Researcher: The target is a T9SS type A sorting domain-containing protein from Chryseobacterium scophthalmum, possibly just one domain: MILYNNPNNGNFSLKGNILEKETCTIKLYDMTGKFIHSQTLEKNKSQNIYLKEKLIRGTYMVQVNDSKNNNLANIKMIVKN

The starting antibody Fv, numbered sequentially along each chain, is: VH: QVQLVQSGAEVKKPGSSVKVSCKASGGSFLNGIFSWVRQAPGQGLEWMGWINVILGITNYAQKFQGRVIITADESSNTAYMELNSLKSEDTAVYYCAKTWYTNTDPDNPKPQKLNVIWGQGTMVTVSS VL: DIVLTQTPLSLPVSLGDQASISCRSSQSLVDYLGINELHWYLQKPGQSPKLLIYKASNRASGVPDRFSGSGSGTDFTLKISRVEAEDLGVYFCSQLLENRPVTFGAGTKLELK

In silico complex, binder last:
């Protein structure tokens, strides 16, 4: 599971074989654990995420879960303006 | 319910180091942050730093930068704070605290409950 | 660092009195979601602090409704409508604004006259 670009401006992509095979969910948290965003990812090899909310500069955690809500990955994301 | 149990009191000499442990039980160790806060006798609360265990990221108060090391061990559900080059002014009760958010509406980030649980405190006395 | 100034530092009361404690911040505590990140703790003698009020006005679990918080931006107030013996101790305000260092007010000691 790869997140790019990293760093980014709050717009990023995910790539991984599991994203082709089943529907997944992402959840975005700030580094203090505050919830920011949730999104369902359709069955694709690559997914583009465009956040409506302006994120402040900092470090975030992108949690990727499968269709049964099992955690697949926790990815560190760096936001720069 | 989350509980935090800290290691016992310590008496240290100036120039030495102390490492205080904080064992979590009754909840997820990985969510949120663990903070270390100290309280000198008769004084207020002083934040030392925190760790996000999942991300492996620490944030230290400027006053303690270079003297404090905050770590976590996921296998034992334990956070640690090490304070080096101890001085008599470091005599205090050292608290760990766990802070995490519960999202009450998973589709909306605004309605989030803050949760904070504190350990019982660890007295560290620094004297010659 | 964000400085939190509490007043008064000592608040002598009789049981049944109303009590009011102020916390003033050197900077706005409104986060990027529009939420005031000001929190109140009570530390009873010989005990660890406990969360009372979070995000300026929300009572933590198990906190009686005689406790209320108000304010926004830089000026915040904690009120106790009728002080009980179990309310005695030191009250701290604290902020956890985004990725900034955590700070505390100096504390307000609520004590019997």
């Amino acid at each position: 599971m790869i997140l790019y670009n990293n760093p980014n401006n709050g717009n990023f992509s995910l790539k991984g074989n599991i994203l082709e095979k089943e529907t997944c969910t992402i959840k975005l948290y700030d580094m203090t654990g505050k919830f920011i965003h949730s999104q369902t990812l359709e069955k694709n090899k690559s997914q583009n995420i465009y956040l409506k909310e302006k994120l402040i500069r900092g470090t975030y955690m992108v949690q990727v879960n499968d269709s049964k809500n099992n955690n697949l990955a926790n990815i560190k994301m760096i936001v720069k303006n | 319910q989350v509980q935090l149990v800290q290691s016992g009191a310590e008496v240290k000499k100036p120039g030495s180091s102390v490492k205080v442990s904080c064992k979590a039980s009754g909840g997820s160790f990985l969510n949120g942050i663990f903070s270390w806060v100290r309280q000198a006798p008769g004084q207020g609360l002083e934040w030392m730093g925190w760790i996000n265990v999942i991300l492996g990221i620490t944030n230290y108060a400027q006053k303690f930068q270079g003297r404090v090391i905050i770590t976590a061990d996921e296998s034992s559900n334990t956070a640690y704070m090490e304070l080096n080059s101890l001085k008599s002014e470091d005599t205090a009760v050292y608290y760990c605290a766990k802070t995490w958010y519960t999202n009450t509406d998973p589709d909306n980030p605004k309605p989030q409950k803050l949760n904070v649980i504190w350990g019982q405190g660890t007295m560290v006395t620094v004297s010659s | 660092d964000i400085v939190l100034t509490q007043t008064p530092l000592s608040l002598p009361v009789s049981l049944g009195d109303q009590a009011s404690i102020s916390c003033r911040s050197s900077q706005s505590l409104v986060d990027y979601l529009g939420i005031n990140e000001l929190h109140w703790y009570l530390q009873k003698p010989g005990q660890s602090p406990k969360l009372l009020i979070y995000k300026a006005s929300n009572r933590a679990s198990g906190v009686p409704d005689r406790f209320s918080g108000s304010g926004s931006g830089t000026d915040f107030t904690l009120k106790i409508s009728r002080v009980e013996a179990e309310d005695l101790g030191v009250y701290f305000c604290s902020q956890l604004l985004e990725n900034r260092p955590v700070t505390f007010g100096a504390g307000t000691k609520l004590e019997l006259k």

What is the site like?

Modeller: It centers on target residues Asp30 to Ile36, mostly loop, with Ile56, Met61, Asn74 and Lys76 nearby. All structures and effects on binding here are computed, not measured.

Researcher: What does swapping light Tyr32 to Ile in CDR-L1 do?

Modeller: It is predicted to be tolerated, leaving the start as the current lead. Tyrosine rests against target Ile36 and Ile56, isoleucine only against Ile36. The aromatic ring seems dispensable.

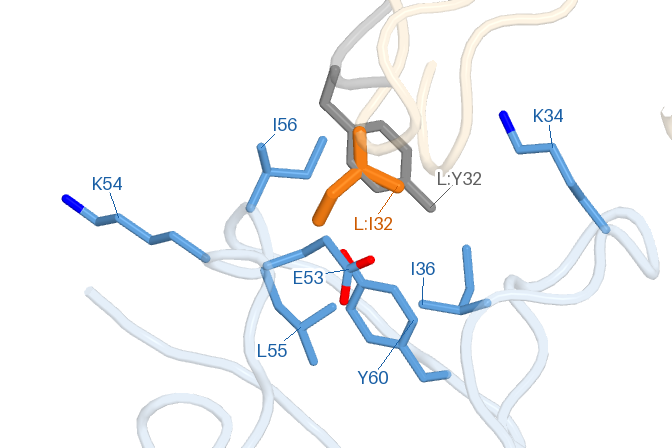
Light Tyr32 to Ile near target Ile36 and Ile56, with the old side chain gray, the new orange and target residues blue. Throughout, dashed lines are the polar contacts of just the one model drawn; only those that persist from model to model count as bonds in the text.

Researcher: And heavy Pro109 to Trp in CDR-H3, with light Tyr32 to Leu?

Modeller: The calculation disfavors this design. Proline lies against target Phe35 and Ile36, whereas tryptophan finds no stable contact. Leucine keeps Ile36 and trades Ile56 for Leu55. Neither swap can be blamed alone.

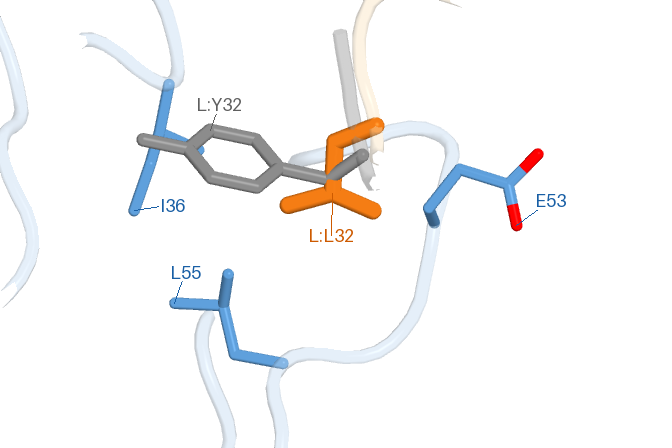
Light Tyr32 to Leu near target Ile36 and Leu55, with the old binder overlaid on the new pose.

Researcher: What about heavy Ile57 to Glu in CDR-H2?

Modeller: It is predicted to be neutral and is not kept. Isoleucine touches target Thr59 and Lys76; glutamate leaves Thr59, reaches Met31 and forms a salt bridge with Lys76. The cost of stripping water from the charges may cancel that attraction.

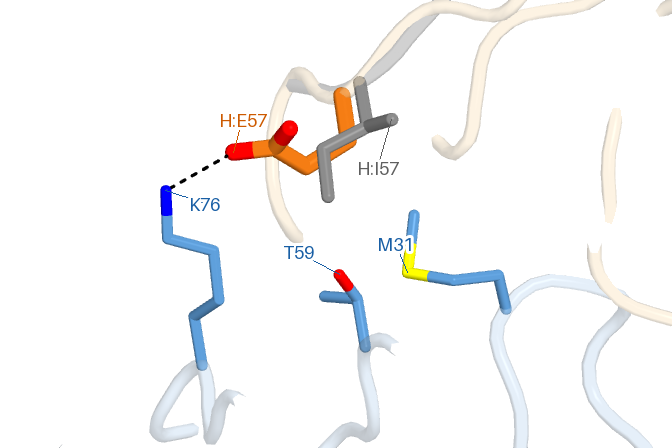
Heavy Ile57 to Glu near target Met31, Thr59 and Lys76.

Researcher: And heavy Ile57 to Val?

Modeller: This is predicted to be advantageous and becomes the current lead. Valine gives up target Thr59 and Lys76 for Met31. Heavy Asn52, Leu55 and Tyr101 also gain packing on target Met31, Asn74 and Thr32, respectively, so the shorter hydrophobic side chain may let the loops settle closer.

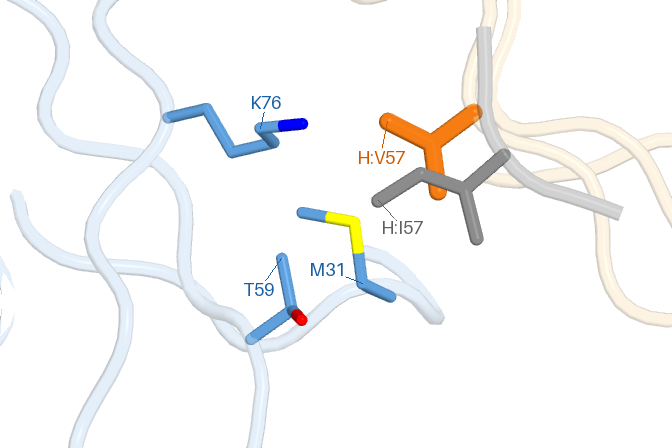
Heavy Ile57 to Val near target Met31, Thr59 and Lys76.

Researcher: How does heavy Tyr101 to Pro in CDR-H3 fare, with light Leu33 to Ala?

Modeller: The pair is predicted to be severely damaging, and no reliable pose emerges. In the current lead, tyrosine covers target Thr32, Gly33 and Lys34, while leucine only grazes Phe35. Losing the tyrosine is the likelier cause, though unproven.

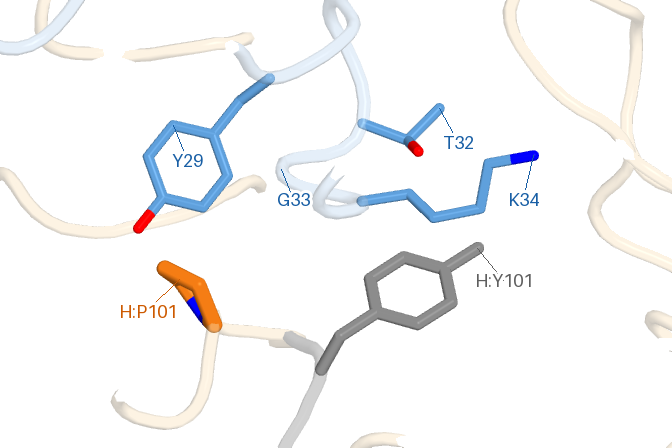
Heavy Tyr101 to Pro near target Thr32, Gly33 and Lys34.

Researcher: What about heavy Ile33 to His in CDR-H1, with light Tyr32 to Asp?

Modeller: The calculation strongly disfavors it and cannot place the antibody with confidence. Polar groups replace the side chains resting on target Thr32 and Ile36, which may spoil both contacts.

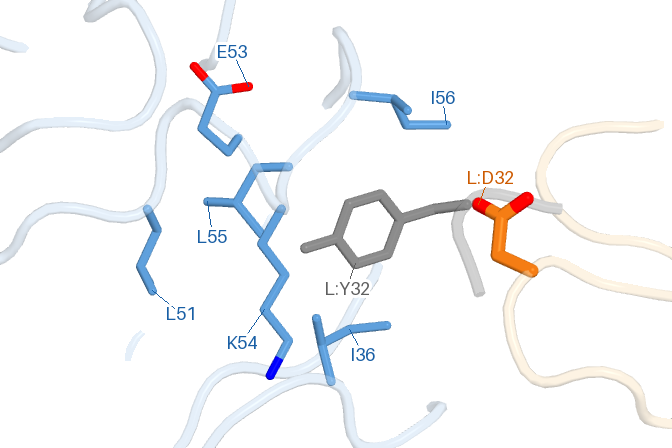
Light Tyr32 to Asp near target Ile36, Leu55 and Ile56.

Researcher: And light Tyr32 to Asp alone?

Modeller: That is predicted to be damaging, though less so, suggesting that heavy His33 adds harm in the pair. Aspartate leaves target Ile36 for Ile56, and CDR-H3 loses contacts along target Lys34 to Ile36. A charge probably suits this hydrophobic patch poorly.

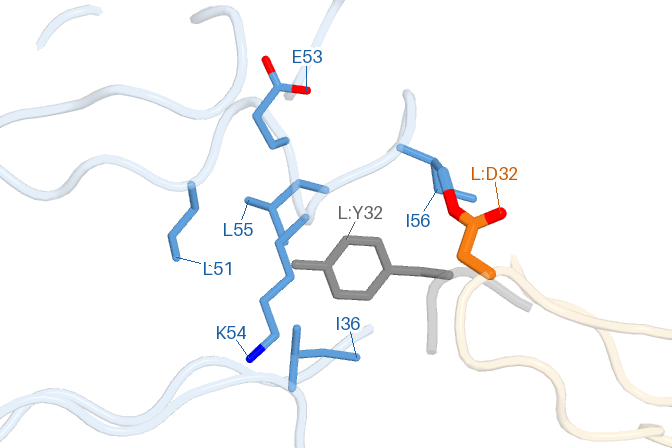
Light Tyr32 to Asp near target Ile36, Lys54 and Ile56.

Researcher: What happens with heavy Leu30 to Arg in CDR-H1 and heavy Asn103 to Ser in CDR-H3?

Modeller: The design is favored by the calculation, and both swaps enter the current lead. Arginine brushes target Asn74, where leucine has no lasting contact, and serine gives up asparagine's packing on Phe35. The contacts do not explain the gain.

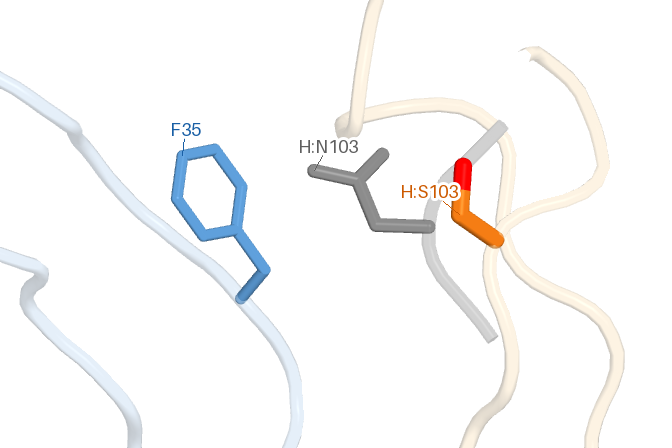
Heavy Asn103 to Ser near target Phe35.

Researcher: And light Ile35 to Asp in CDR-L1, with light Glu98 to Ala in CDR-L3?

Modeller: Together they are predicted to be advantageous, and both carry forward. Aspartate turns a position without steady contact into a salt bridge to target Lys34, joining light Asp31 and Glu37. Alanine sits against target Asp30, where glutamate touches Ile56. Either the new charge pair or removing an acid near Asp30 could help.

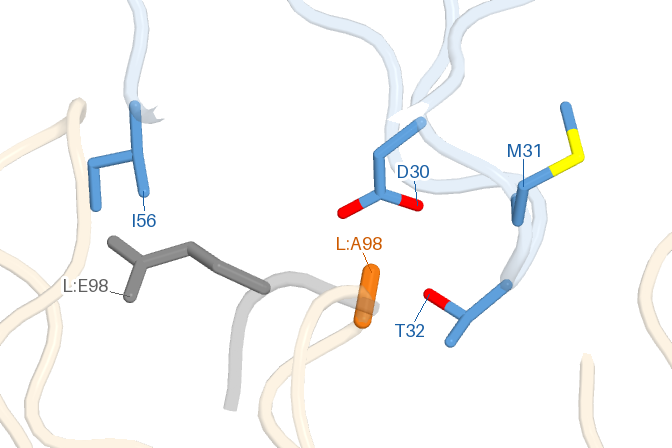
Light Glu98 to Ala near target Asp30 and Ile56.

Researcher: What about light Tyr32 to Phe with light Leu33 to Tyr?

Modeller: They are predicted to be tolerated, so the current lead stands. Position 32 moves from target Ile36 and Leu55 to Lys54 and Ile56. The new tyrosine leaves Lys34 for Ile36 and Lys54, hydrogen bonding to the Lys54 backbone. Gains and losses appear to balance.

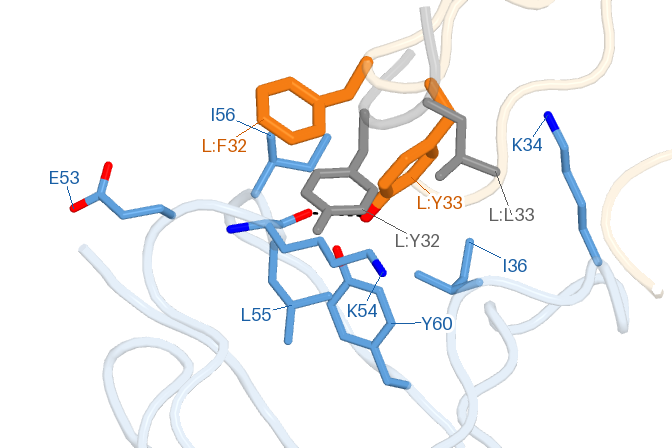
Light Tyr32 to Phe and Leu33 to Tyr near target Lys34, Ile36, Lys54 and Ile56.

Researcher: And heavy Asn108 to Val with heavy Pro109 to Tyr?

Modeller: The calculation finds little difference, and neither is kept. Asparagine's faint touch on target Phe35 disappears, as does proline's packing on Phe35 and Ile36. Neither replacement makes steady contact, so the proline seems inessential here.

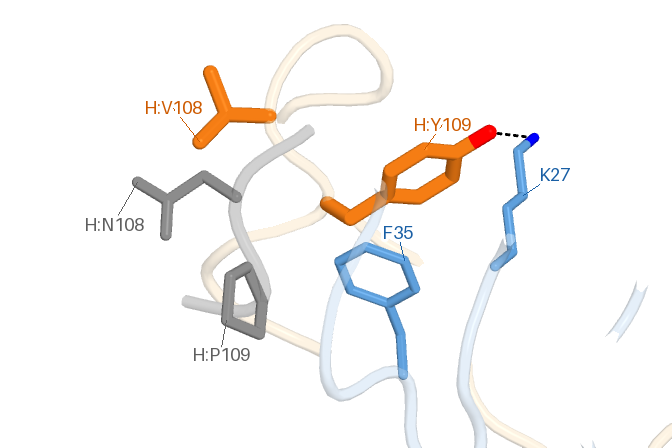
Heavy Asn108 to Val and Pro109 to Tyr near target Lys27 and Phe35, with the old binder overlaid on the new pose.

Researcher: What does light Tyr32 to Ile do in the current lead?

Modeller: It is again predicted to be tolerated, without being adopted. Isoleucine holds target Ile36 and exchanges Leu55 for Ile56, one hydrophobic neighbor for another.

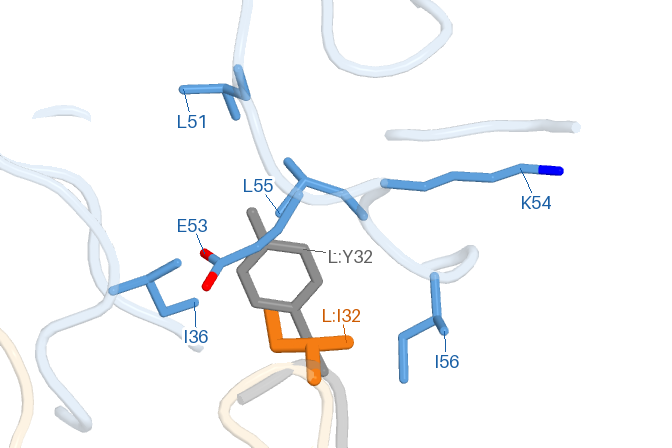
Light Tyr32 to Ile near target Ile36, Leu55 and Ile56.

Researcher: How about heavy Val57 to Ile with light Ala98 to Tyr?

Modeller: This is strongly disfavored by the calculation. Isoleucine keeps target Met31 and adds Thr59. Tyrosine spreads beyond Asp30 to Met31, Ile56 and Tyr60, and hydrogen bonds to the Thr59 backbone. Yet heavy Tyr101 and light Leu96 both lose target Thr32, so the added bulk may displace the central loop.

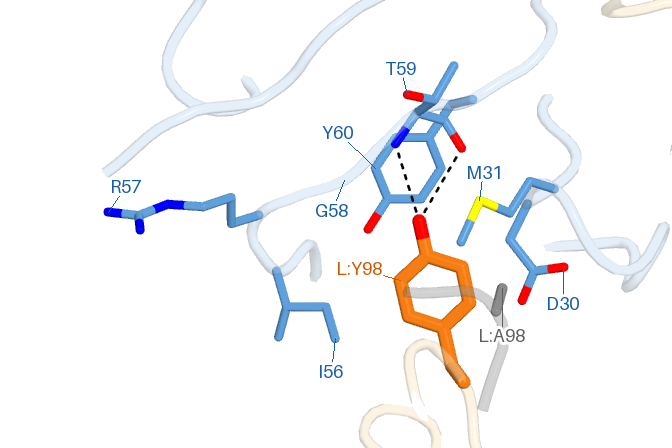
Light Ala98 to Tyr near target Asp30, Met31, Ile56, Thr59 and Tyr60.

Researcher: And heavy Tyr101 to Gly with heavy Ser103 to Gly?

Modeller: That design is predicted to be highly damaging. Tyrosine's cover of target Thr32 to Lys34 shrinks to a graze of Gly33, serine's slight contact with Phe35 goes, and CDR-H2 loses some packing. The glycines probably leave a gap and loosen CDR-H3.

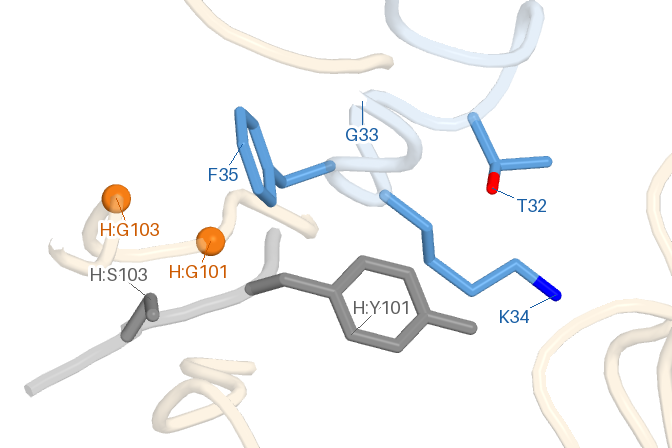
Heavy Tyr101 to Gly and Ser103 to Gly near target Thr32, Gly33, Lys34 and Phe35.

Researcher: What about heavy Asn52 to Arg in CDR-H2, with heavy Asp107 to Phe in CDR-H3?

Modeller: The calculation disfavors the pair. Asparagine packs against target Met31 and hydrogen bonds to its backbone; arginine merely skims it and its neighbors. Position 107 stays marginal, near target Phe35 and Ser38, so the lost hydrogen bond is the likelier explanation.

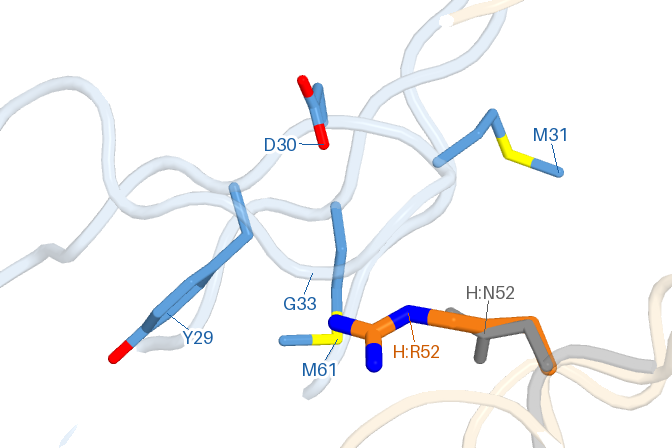
Heavy Asn52 to Arg near target Tyr29, Asp30, Met31, Gly33 and Met61.

Researcher: And heavy Tyr101 to His with light Tyr32 to Met?

Modeller: This is predicted to be advantageous and becomes the current lead. Histidine retains packing on target Gly33 and Lys34 and forms a hydrogen bond to Thr32. Flexible methionine keeps Ile36 and Leu55 while adding Ile56 and Tyr60. The heavy Pro106 backbone also gains a hydrogen bond to target Lys27. Either swap could contribute.

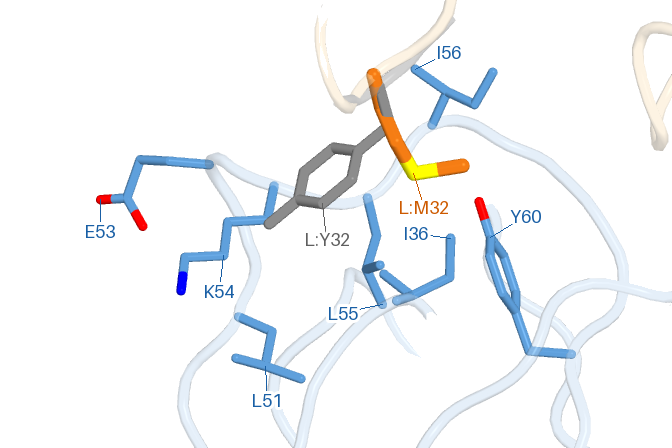
Light Tyr32 to Met near target Ile36, Leu55, Ile56 and Tyr60.

Researcher: Which design is best overall?

Modeller: That last one, which the calculation favors far above the start, with a confident interface. It carries heavy Arg30, Val57, His101 and Ser103, and light Met32, Asp35 and Ala98: VH: QVQLVQSGAEVKKPGSSVKVSCKASGGSFRNGIFSWVRQAPGQGLEWMGWINVILGVTNYAQKFQGRVIITADESSNTAYMELNSLKSEDTAVYYCAKTWHTSTDPDNPKPQKLNVIWGQGTMVTVSS VL: DIVLTQTPLSLPVSLGDQASISCRSSQSLVDMLGDNELHWYLQKPGQSPKLLIYKASNRASGVPDRFSGSGSGTDFTLKISRVEAEDLGVYFCSQLLANRPVTFGAGTKLELK

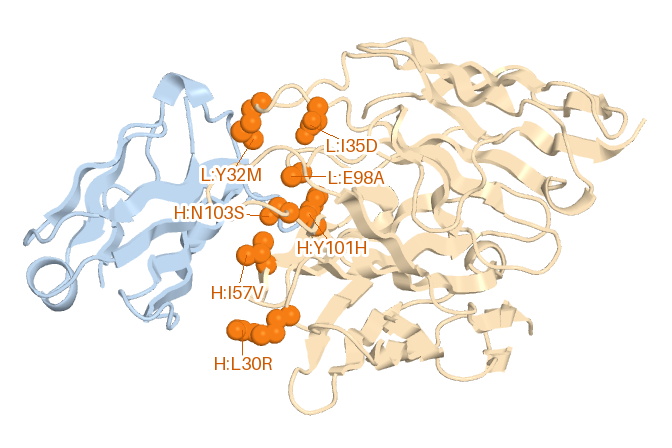
The final complex, with the target pale blue, the binder pale orange and side chains that differ from the start as orange spheres.

Researcher: What does this target want from a binder?

Modeller: The predictions favor a close fit around target Met31 to Lys34. Heavy Trp50, Leu55 and a compact Val57 surround Met31, while Asn52 hydrogen bonds to its backbone. Heavy Ile33 rests on Thr32, and a ring at heavy 101, histidine in the best design, covers Gly33 and Lys34. Acids at light 31, 35 and 37 pair with target Lys34, and a hydrophobic side chain at light 32 meets the Ile36 patch.

The predictions argue against aspartate at light 32. Less certainly, since these come from paired swaps, they discourage proline or glycine at heavy 101, histidine at heavy 33, arginine at heavy 52 and bulk at light 98. Extra contacts seem worthwhile only while the central loop stays seated.